Residue replacements in an antibody Fv modelled against a Vibrio DUF1090 protein

The target was a DUF1090 family protein from Vibrio, possibly a single domain of it. The site was a mostly helical surface of mixed charged and nonpolar residues, bordered by loops.

Target sequence: MKIYQGVLALTLLIASGTTWAQSCSDKIGCAEKTCQIETQLEMAKLHDNQDKEAGLTTALQQAKLHCTDASLESNLYDDISDVQKDMAEHKADLVEAMQDNKADKIKKYQDKIAEDEQKLDQLQLEAAKFKK

Starting Fv: VH: EVQLQESGPSLVKPSQTLSLTCSVTGDSISNSIWSWIRKFPGNKLEYMGYIVSNGSTDYHPSLKSRISITRDTSKNQHYLQLSSVTTEDTATYYCANLNRFYWGEGTLVTVSA VL: DIVLTQSPATLSVTPGDSVSLSCRASQSVNSNLHWYQQKSHESPRLLIKYEVLLESGIPSRFSGSGSGTDFTLSINSVETEDFGMYFCQQSDLFTYTFGGGTKLEIK

A model of the two together, with the target as the first chain:
Amino acid sequence: MKIYQGVLALTLLIASGTTWAQSCSDKIGCAEKTCQIETQLEMAKLHDNQDKEAGLTTALQQAKLHCTDASLESNLYDDISDVQKDMAEHKADLVEAMQDNKADKIKKYQDKIAEDEQKLDQLQLEAAKFKK
Amino acid sequence: EVQLQESGPSLVKPSQTLSLTCSVTGDSISNSIWSWIRKFPGNKLEYMGYIVSNGSTDYHPSLKSRISITRDTSKNQHYLQLSSVTTEDTATYYCANLNRFYWGEGTLVTVSA
Amino acid sequence: DIVLTQSPATLSVTPGDSVSLSCRASQSVNSNLHWYQQKSHESPRLLIKYEVLLESGIPSRFSGSGSGTDFTLSINSVETEDFGMYFCQQSDLFTYTFGGGTKLEIK
């Protein structure tokens, strides 16, 4: 489970243009994850959002106890593999839709491949941070 | 609209260090991977290396002893340094984002006595 | 290192001909195979991404096909503006390799 993703479902992440968010950008792995949770926790406190504050406090405690850089990197590569599999499937579906001249399906699978591209771009960026 | 622009000297003497700047507008360099590529006079493209916003780099093994890629996120720029150049380093140099398919216009650098 | 081998090195054709350019990878690139055109004194221009997806603004006479390690760029009815260099490029797992290129020239 990606703790920061659950918080994203309520609102967009506070734009990464904050000074605190920029100071996290020099960190990798568990240090980055912890820094980002601490940043969101501070914002929840400032806005008096007690439910979000409670959830982020728990997430911070779990990250400090259980996060390892090895597991984060392994999960990133697993997620990349899953997106690559989805893209291969959508590519096959697009080729079939083009052969059948099905305009609605062609657009559907072009859109799905574009979505896969965005996921892959983000995952590869995060994985590249580990490579040094 | 995202734009990449290479800048730096077009003539470098052998044994000197080639230094180029890539200026990025329309997007922040903090959220992607930024690369340098060069094209030799024989129309061969060579991937040189990349930098990520956290300073992590990857370099082509043949260049690893001579190359340095750095960035300044506050200026939204990244930089290429290639030391101990020879005439075989004469090429058009491009900065690029190979995941989002952005390319600069390229700058020809000639290494000549 | 993933090696991309393009063939032929040079392809001489008359406008109106249909052509296929080959790119072979030394190992799977997991759908991360892209095609560029480069004319003299210009930056590479993306034609096809992810093996089959035509880039916005590229004429439909260009198409990509293939899978695994064998890929093809097809140009149906070559036009005079199509002459130039063509490169395949892979980006699997944030590694980056270019093929040696195919020169498409007028005969």
């Amino acid at each position: 489970m990606k703790i920061y993703q659950g918080v994203l479902a309520l609102t967009l992440l506070i734009a990464s243009g904050t000074t605190w968010a920029q100071s996290c950008s020099d960190k990798i792995g568990c240090a980055e994850k912890t820094c980002q949770i601490e940043t969101q926790l501070e914002m929840a406190k400032l806005h008096d959002n007690q439910d979000k504050e409670a959830g982020l406090t728990t997430a911070l405690q779990q990250a400090k106890l259980h996060c390892t850089d090895a597991s984060l990197e392994s999960n990133l590569y697993d997620d990349i593999s899953d997106v690559q599999k989805d893209m291969a499937e959508h590519k096959a579906d697009l080729v079939e839709a083009m052969q059948d001249n099905k305009a609605d399906k062609i657009k559907k699978y072009q859109d799905k491949i574009a979505e896969d591209e965005q996921k892959l771009d983000q995952l590869q960026l995060e994985a590249a941070k580990f490579k040094k | 609209e995202v734009q990449l622009q290479e800048s730096g000297p077009s003539l470098v003497k052998p044994s000197q260090t080639l230094s180029l700047t890539c200026s990025v507008t329309g997007d922040s360099i903090s959220n992607s991977i930024w690369s340098w590529i060069r094209k030799f006079p024989g129309n061969k493209l060579e991937y040189m290396g990349y930098i990520v916003s956290n300073g992590s780099t990857d370099y082509h093994p043949s260049l690893k002893s001579r190359i340095s890629i750095t960035r300044d996120t506050s200026k939204n720029q990244h930089y290429l340094q290639l030391s101990s150049v020879t005439t075989e380093d004469t090429a058009t140099y491009y900065c690029a984002n190979l995941n989002r398919f952005y390319w600069g216009e390229g700058t020809l650098v000639t290494v000549s006595a | 290192d993933i090696v991309l081998t393009q063939s032929p090195a040079t392809l001489s054709v008359t406008p109106g001909d249909s052509v296929s350019l080959s790119c072979r990878a030394s190992q799977s690139v997991n759908s991360n195979l892209h095609w560029y055109q480069q004319k003299s004194h210009e930056s590479p221009r993306l034609l096809i991404k992810y093996e089959v997806l035509l880039e916005s603004g590229i004429p439909s006479r260009f198409s990509g096909s293939g899978s695994g390690t064998d890929f093809t760029l097809s140009i149906n009815s070559v036009e005079t503006e199509d002459f130039g260099m063509y490169f395949c490029q892979q980006s699997d797992l944030f590694t980056y390799t270019f093929g040696g290129g195919t020169k498409l020239e007028i005969k």

The prefixes H: and L: denote the heavy and light chains, each numbered sequentially; unprefixed residues belong to the target. All structures and binding outcomes were predictions, unsupported by any affinity measurement. Each round was built on, and compared with, the current lead, initially the starting Fv.

Round 1. H:F101M + L:F94G ranked worse and was discarded. In CDR-L3, L:Phe94 had packed against Gln124, Ala127, Ala128 and Lys131, whereas glycine offered only a backbone hydrogen bond to Lys131. H:Met101 lost the phenylalanine's marginal contact with Glu117, and the H:Asp58–Lys131 salt bridge disappeared. Removing the broad ring at L:94 was the likelier cost, although it was not tested alone.

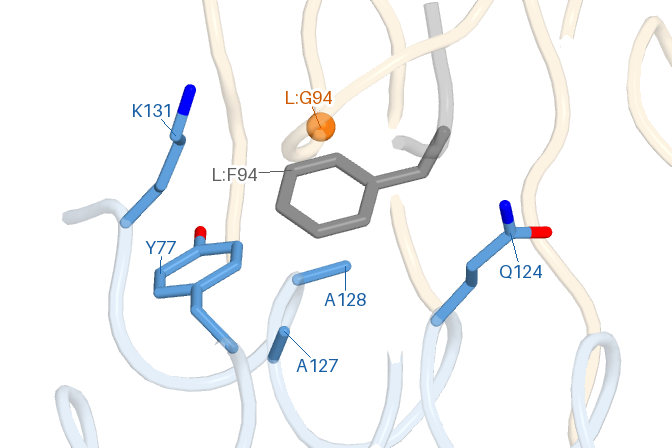
L:F94G beside Gln124, Ala127, Ala128 and Lys131, with the old side chain gray, the new one orange and target residues blue. These views use one predicted model apiece and draw its polar contacts as dashes; only those that persist from model to model count as bonds in the text.

Round 2. With H:N31T + L:Y50M, predicted binding was improved, and the variant became the current lead. L:Met50 in CDR-L2 packed against Met87 and Glu117, as the tyrosine had, and either residue at H:31 only grazed Leu125. A flexible, nonpolar chain may have fitted better beside Met87, but the contacts did not explain the gain.

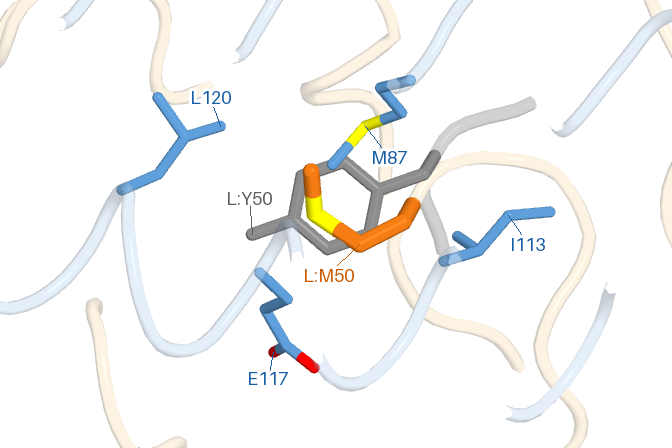
L:Y50M among Met87, Ile113, Glu117 and Leu120.

Round 3. H:T57K + L:K49S was predicted to impair binding severely and was dropped. The framework residue L:Lys49 had packed against Glu117 and formed a salt bridge with it; the short, neutral serine did neither and merely brushed Lys91. H:Lys57 found no stable partner, where threonine had lightly touched Lys132. The lost charge pair probably mattered most.

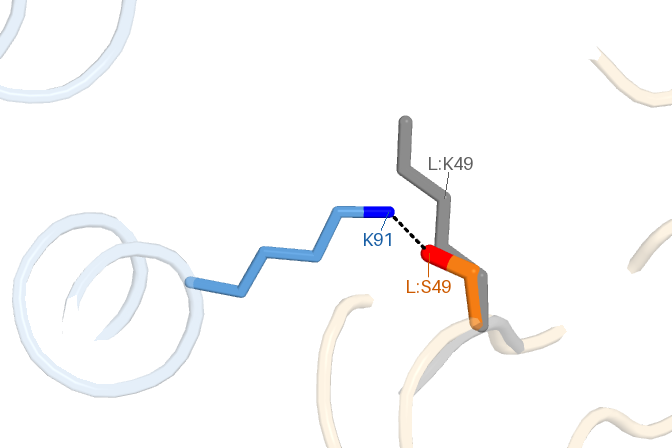
L:K49S near Lys91, with the old binder superposed on the new pose.

Round 4. L:N32V + L:S91Y came out behind in the prediction, leaving the lead in place. L:Tyr91 packed against Gln124, which serine had scarcely reached, while L:32 stayed peripheral. Some contacts appeared elsewhere, but L:Asn30 lost its packing on Gln84 and L:Ser31 its packing on Met87. The added bulk may have unsettled CDR-L1.

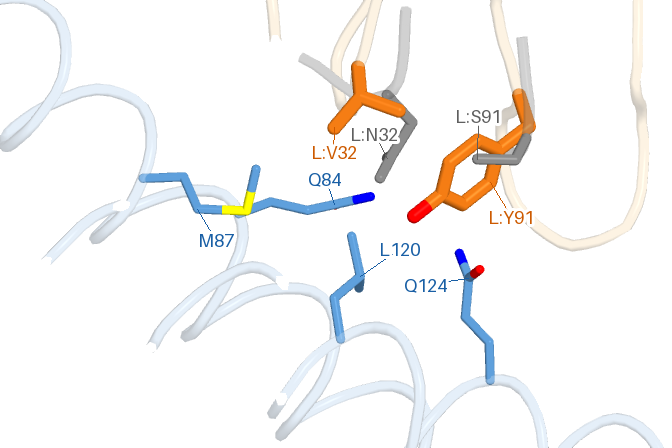
L:N32V and L:S91Y with Gln84, Met87, Leu120 and Gln124.

Round 5. H:S32Y + H:Y50I + L:S31W + L:F94N ranked far worse and was rejected. The complex could not be modelled with confidence, so new contacts could not be assigned. The replacements removed rings that had packed on Ala128, at H:50 and L:94, and put large ones where serines had sat near Leu125 and Met87. Either lost packing or crowding could have been responsible.

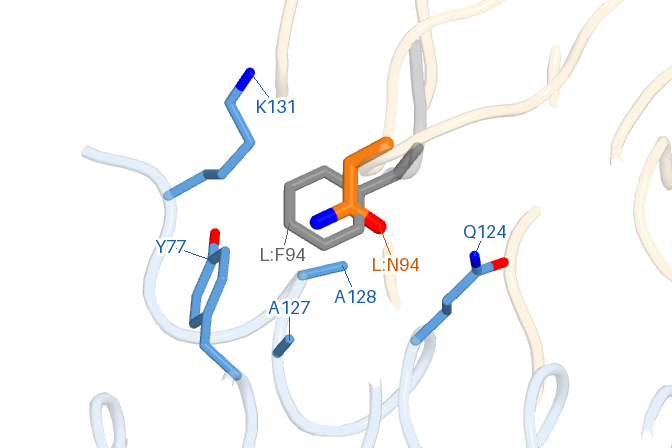
L:F94N near Gln124, Ala127, Ala128 and Lys131, with the variant superposed on the earlier design's pose.

Round 6. Predicted binding was sharply reduced by H:T31S + H:S32R + H:Y50F + L:L93F, and the lead stood. H:Arg32 gained a salt bridge to Asp121, and L:Phe93 reached Tyr77 and Gln84 as well as the leucine's partner, Ile80. H:Phe50 packed on Lys131 instead of Ala128, L:Phe94 lost Lys131, and H:31 remained marginal. The contacts gave no clear reason for so large a decline.

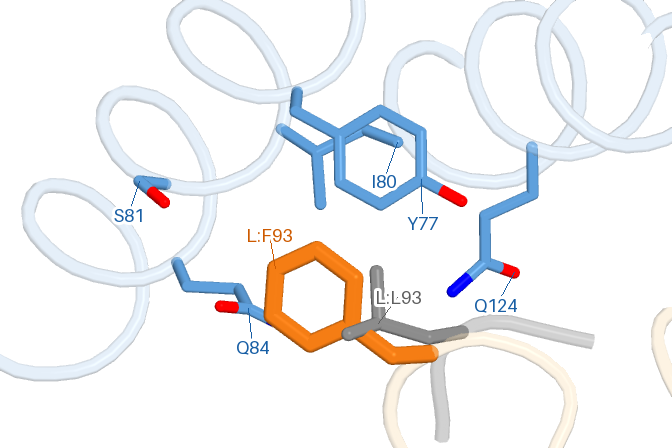
L:L93F with Tyr77, Ile80, Ser81, Gln84 and Gln124.

Round 7. L:D92T + L:F94T was predicted to be very harmful and was not kept. L:Thr92 lost the aspartate's hydrogen bond to Gln84. L:Thr94 still packed on Ala127 and Ala128 but no longer on Gln124 or Lys131. Together with rounds 1 and 5, this suggested that smaller residues could not cover the surface spanned by L:Phe94.

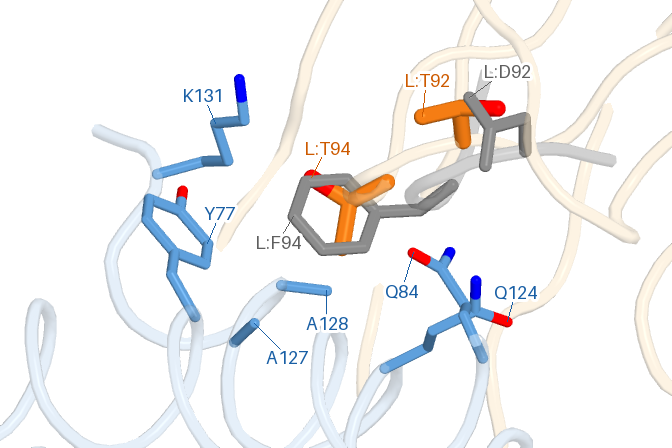
L:F94T and L:D92T with Tyr77, Gln84, Gln124, Ala127, Ala128 and Lys131.

Round 8. H:N54T + L:S31G ranked better and became the current lead. In CDR-H2, H:Thr54 kept the asparagine's packing on Lys129 but not on Ile28. L:Gly31 gave up the serine's contact with Met87 and made a backbone hydrogen bond to Lys91, as L:Met50 now did too. Removing the side chain may have let Lys91 approach the main chain, though neither replacement was isolated.

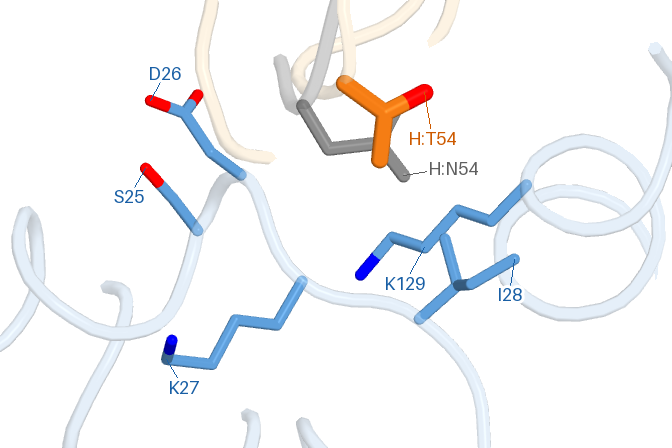
H:N54T beside Ser25, Asp26, Lys27, Ile28 and Lys129.

Round 9. H:S56W + L:M50Y fell far behind in the prediction and was set aside. H:Trp56 packed on Lys131 and Lys132 but lacked the serine's hydrogen bond to the Lys131 backbone, and the neighboring H:Asp58 salt bridge was lost. L:Tyr50 kept the methionine's contacts, yet L:Val52 and L:Leu53 lost Leu94 and Ala114, respectively. Both rings may have displaced useful neighbors.

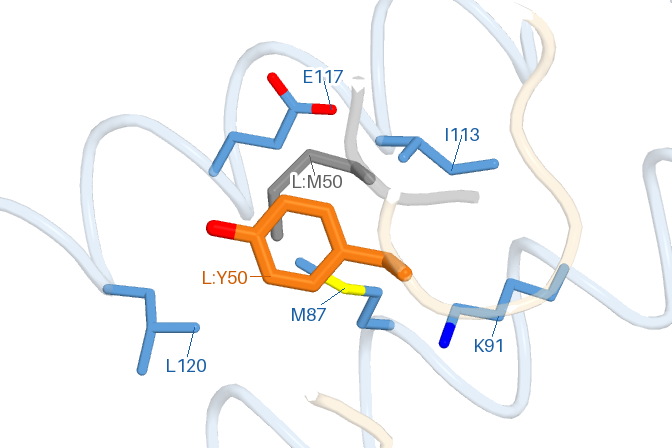
L:M50Y with Met87, Lys91, Ile113, Glu117 and Leu120.

Round 10. With H:T31W + L:M50N, predicted binding was reduced, so neither was retained. H:Trp31 packed on Ser25, where threonine had only skimmed Leu125. L:Asn50 added a hydrogen bond to Glu117 but no longer packed on Met87, and L:Val52 lost Lys91 and Leu94. A short polar side chain seemed a poor substitute for methionine's nonpolar reach.

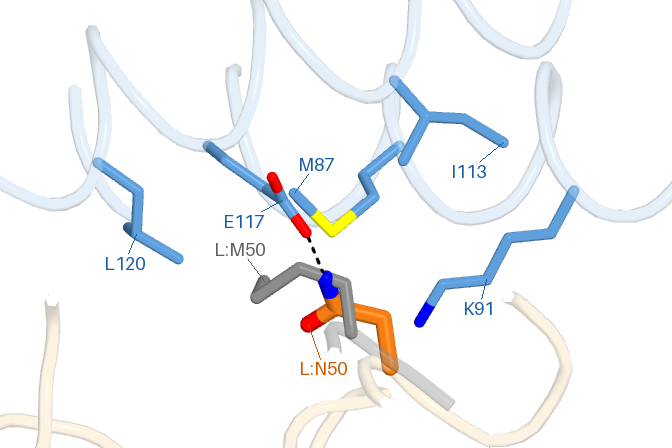
L:M50N with Met87, Lys91, Ile113, Glu117 and Leu120.

Round 11. H:R100H + L:L53I ranked much worse, and the lead remained. In CDR-H3, the H:Arg100 salt bridge to Asp121 became a hydrogen bond from histidine, which is shorter and mostly uncharged. The β-branched L:Ile53 kept Ile113 but lost Gln110 and Ala114. The backbone hydrogen bonds from L:Gly31 and L:Met50 to Lys91 also vanished. Either replacement could have contributed.

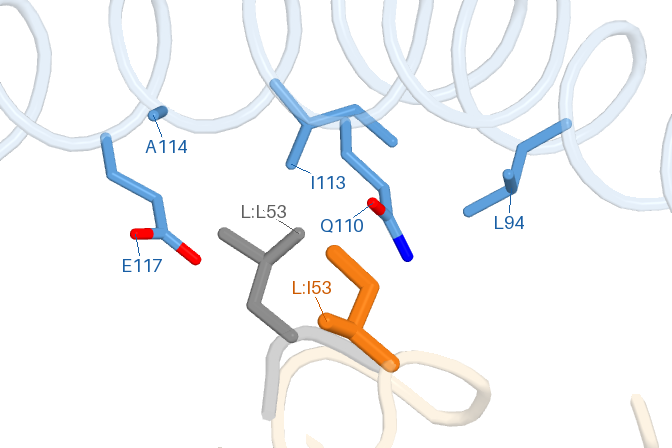
L:L53I beside Leu94, Gln110, Ile113, Ala114 and Glu117.

Round 12. H:T31N + H:Y50F + H:F101Y + L:D92N was predicted to improve binding and became the current lead. H:Tyr101 packed on Glu117 and hydrogen-bonded to it, plausibly through the added hydroxyl. H:Phe50 packed on Ala128, and L:Asn92 hydrogen-bonded to Gln84. In the preceding lead, all these positions had made only glancing contact. H:Asn31, restored to its starting identity, stayed marginal. Credit could not be divided, and H:Y50F had also been in the lower-ranked variant of round 6.

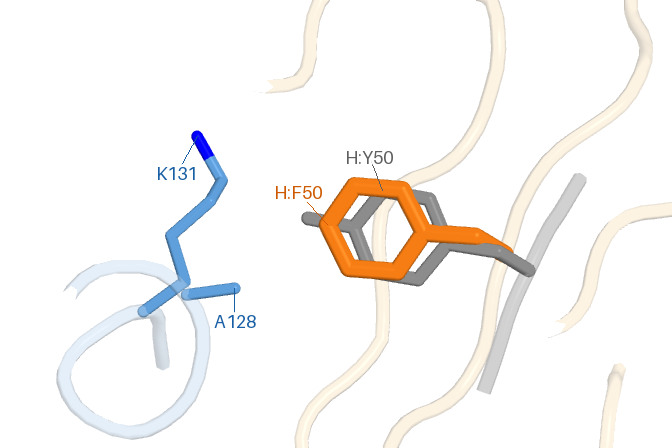
H:Y50F beside Ala128 and Lys131.

Round 13. H:S32F + L:L93Y was predicted to be harmful and was discarded. L:Leu93 had packed on Tyr77 and Ile80 and made a backbone hydrogen bond to Gln124; tyrosine held no stable contact. The adjacent L:Phe94 lost Tyr77 and its own backbone bond to Gln124, while H:Phe32 only grazed Leu125. As in round 6, a ring at L:93 may have disturbed the seating of CDR-L3.

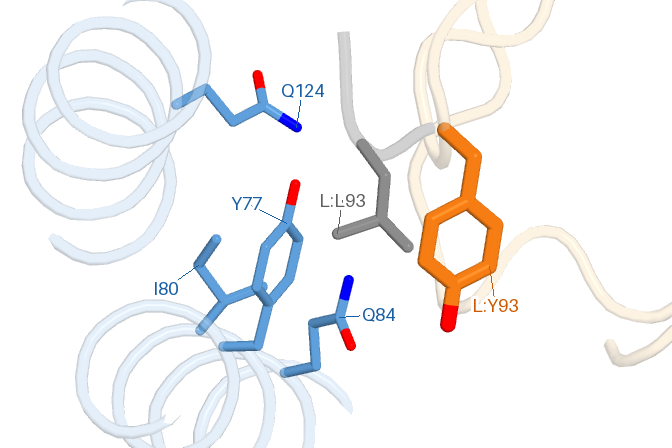
L:L93Y with Tyr77, Ile80, Gln84 and Gln124.

Round 14. H:S53G + L:L53Y left predicted binding essentially unchanged, and the lead was kept. H:Gly53 shed only faint contacts with Ser25, Asp26 and Lys129. L:Tyr53 preserved the leucine's packing on Gln110 and Ile113, though not on Ala114, and L:Val52 lost Leu94. This edge of the site appeared to tolerate a ring.

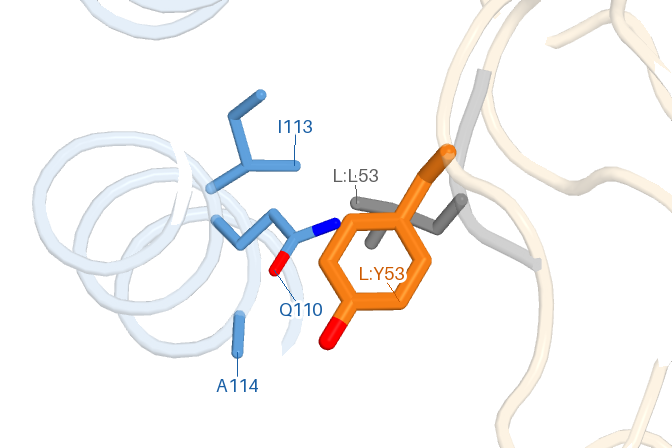
L:L53Y beside Gln110, Ile113 and Ala114.

The best design overall came from round 12. It carried H:Y50F + H:N54T + H:F101Y + L:S31G + L:Y50M + L:D92N, had a confidently modelled interface, and ranked far better than the starting Fv in predicted binding.

Final Fv: VH: EVQLQESGPSLVKPSQTLSLTCSVTGDSISNSIWSWIRKFPGNKLEYMGFIVSTGSTDYHPSLKSRISITRDTSKNQHYLQLSSVTTEDTATYYCANLNRYYWGEGTLVTVSA VL: DIVLTQSPATLSVTPGDSVSLSCRASQSVNGNLHWYQQKSHESPRLLIKMEVLLESGIPSRFSGSGSGTDFTLSINSVETEDFGMYFCQQSNLFTYTFGGGTKLEIK

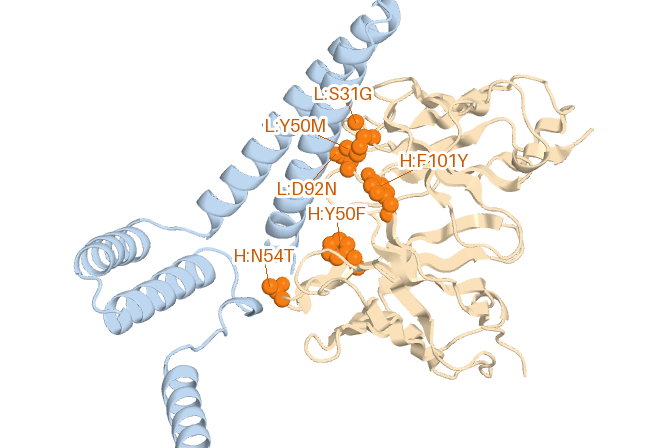
The final complex, with the target pale blue, the binder pale orange and side chains differing from the start as orange spheres.

Because replacements were always combined, preferences at individual positions remained inferences. The predictions favored complementary charges: H:Arg100 against Asp121, L:Lys49 against Glu117, H:Asp58 against Lys131 and L:Glu51 against Lys91. On the helices they favored aromatic rings at L:94 and H:50 over Ala128, leucine at L:93 against Tyr77 and Ile80, methionine at L:50 against Met87, and leucine or tyrosine at L:53 against Gln110 and Ile113. Polar partners suited Glu117 (H:Tyr101) and Gln84 (L:Asn92), while small residues suited Lys91 (L:Gly31) and the Lys129–Lys131 stretch (H:Thr54, H:Ser56).

The predictions argued against shrinking L:Phe94, giving up the positive charge at L:49 or H:100, exchanging L:Met50 for tyrosine or asparagine, and placing bulky residues at H:32, H:56, L:91 or L:93. New contacts from larger side chains repeatedly came with the loss of existing ones nearby.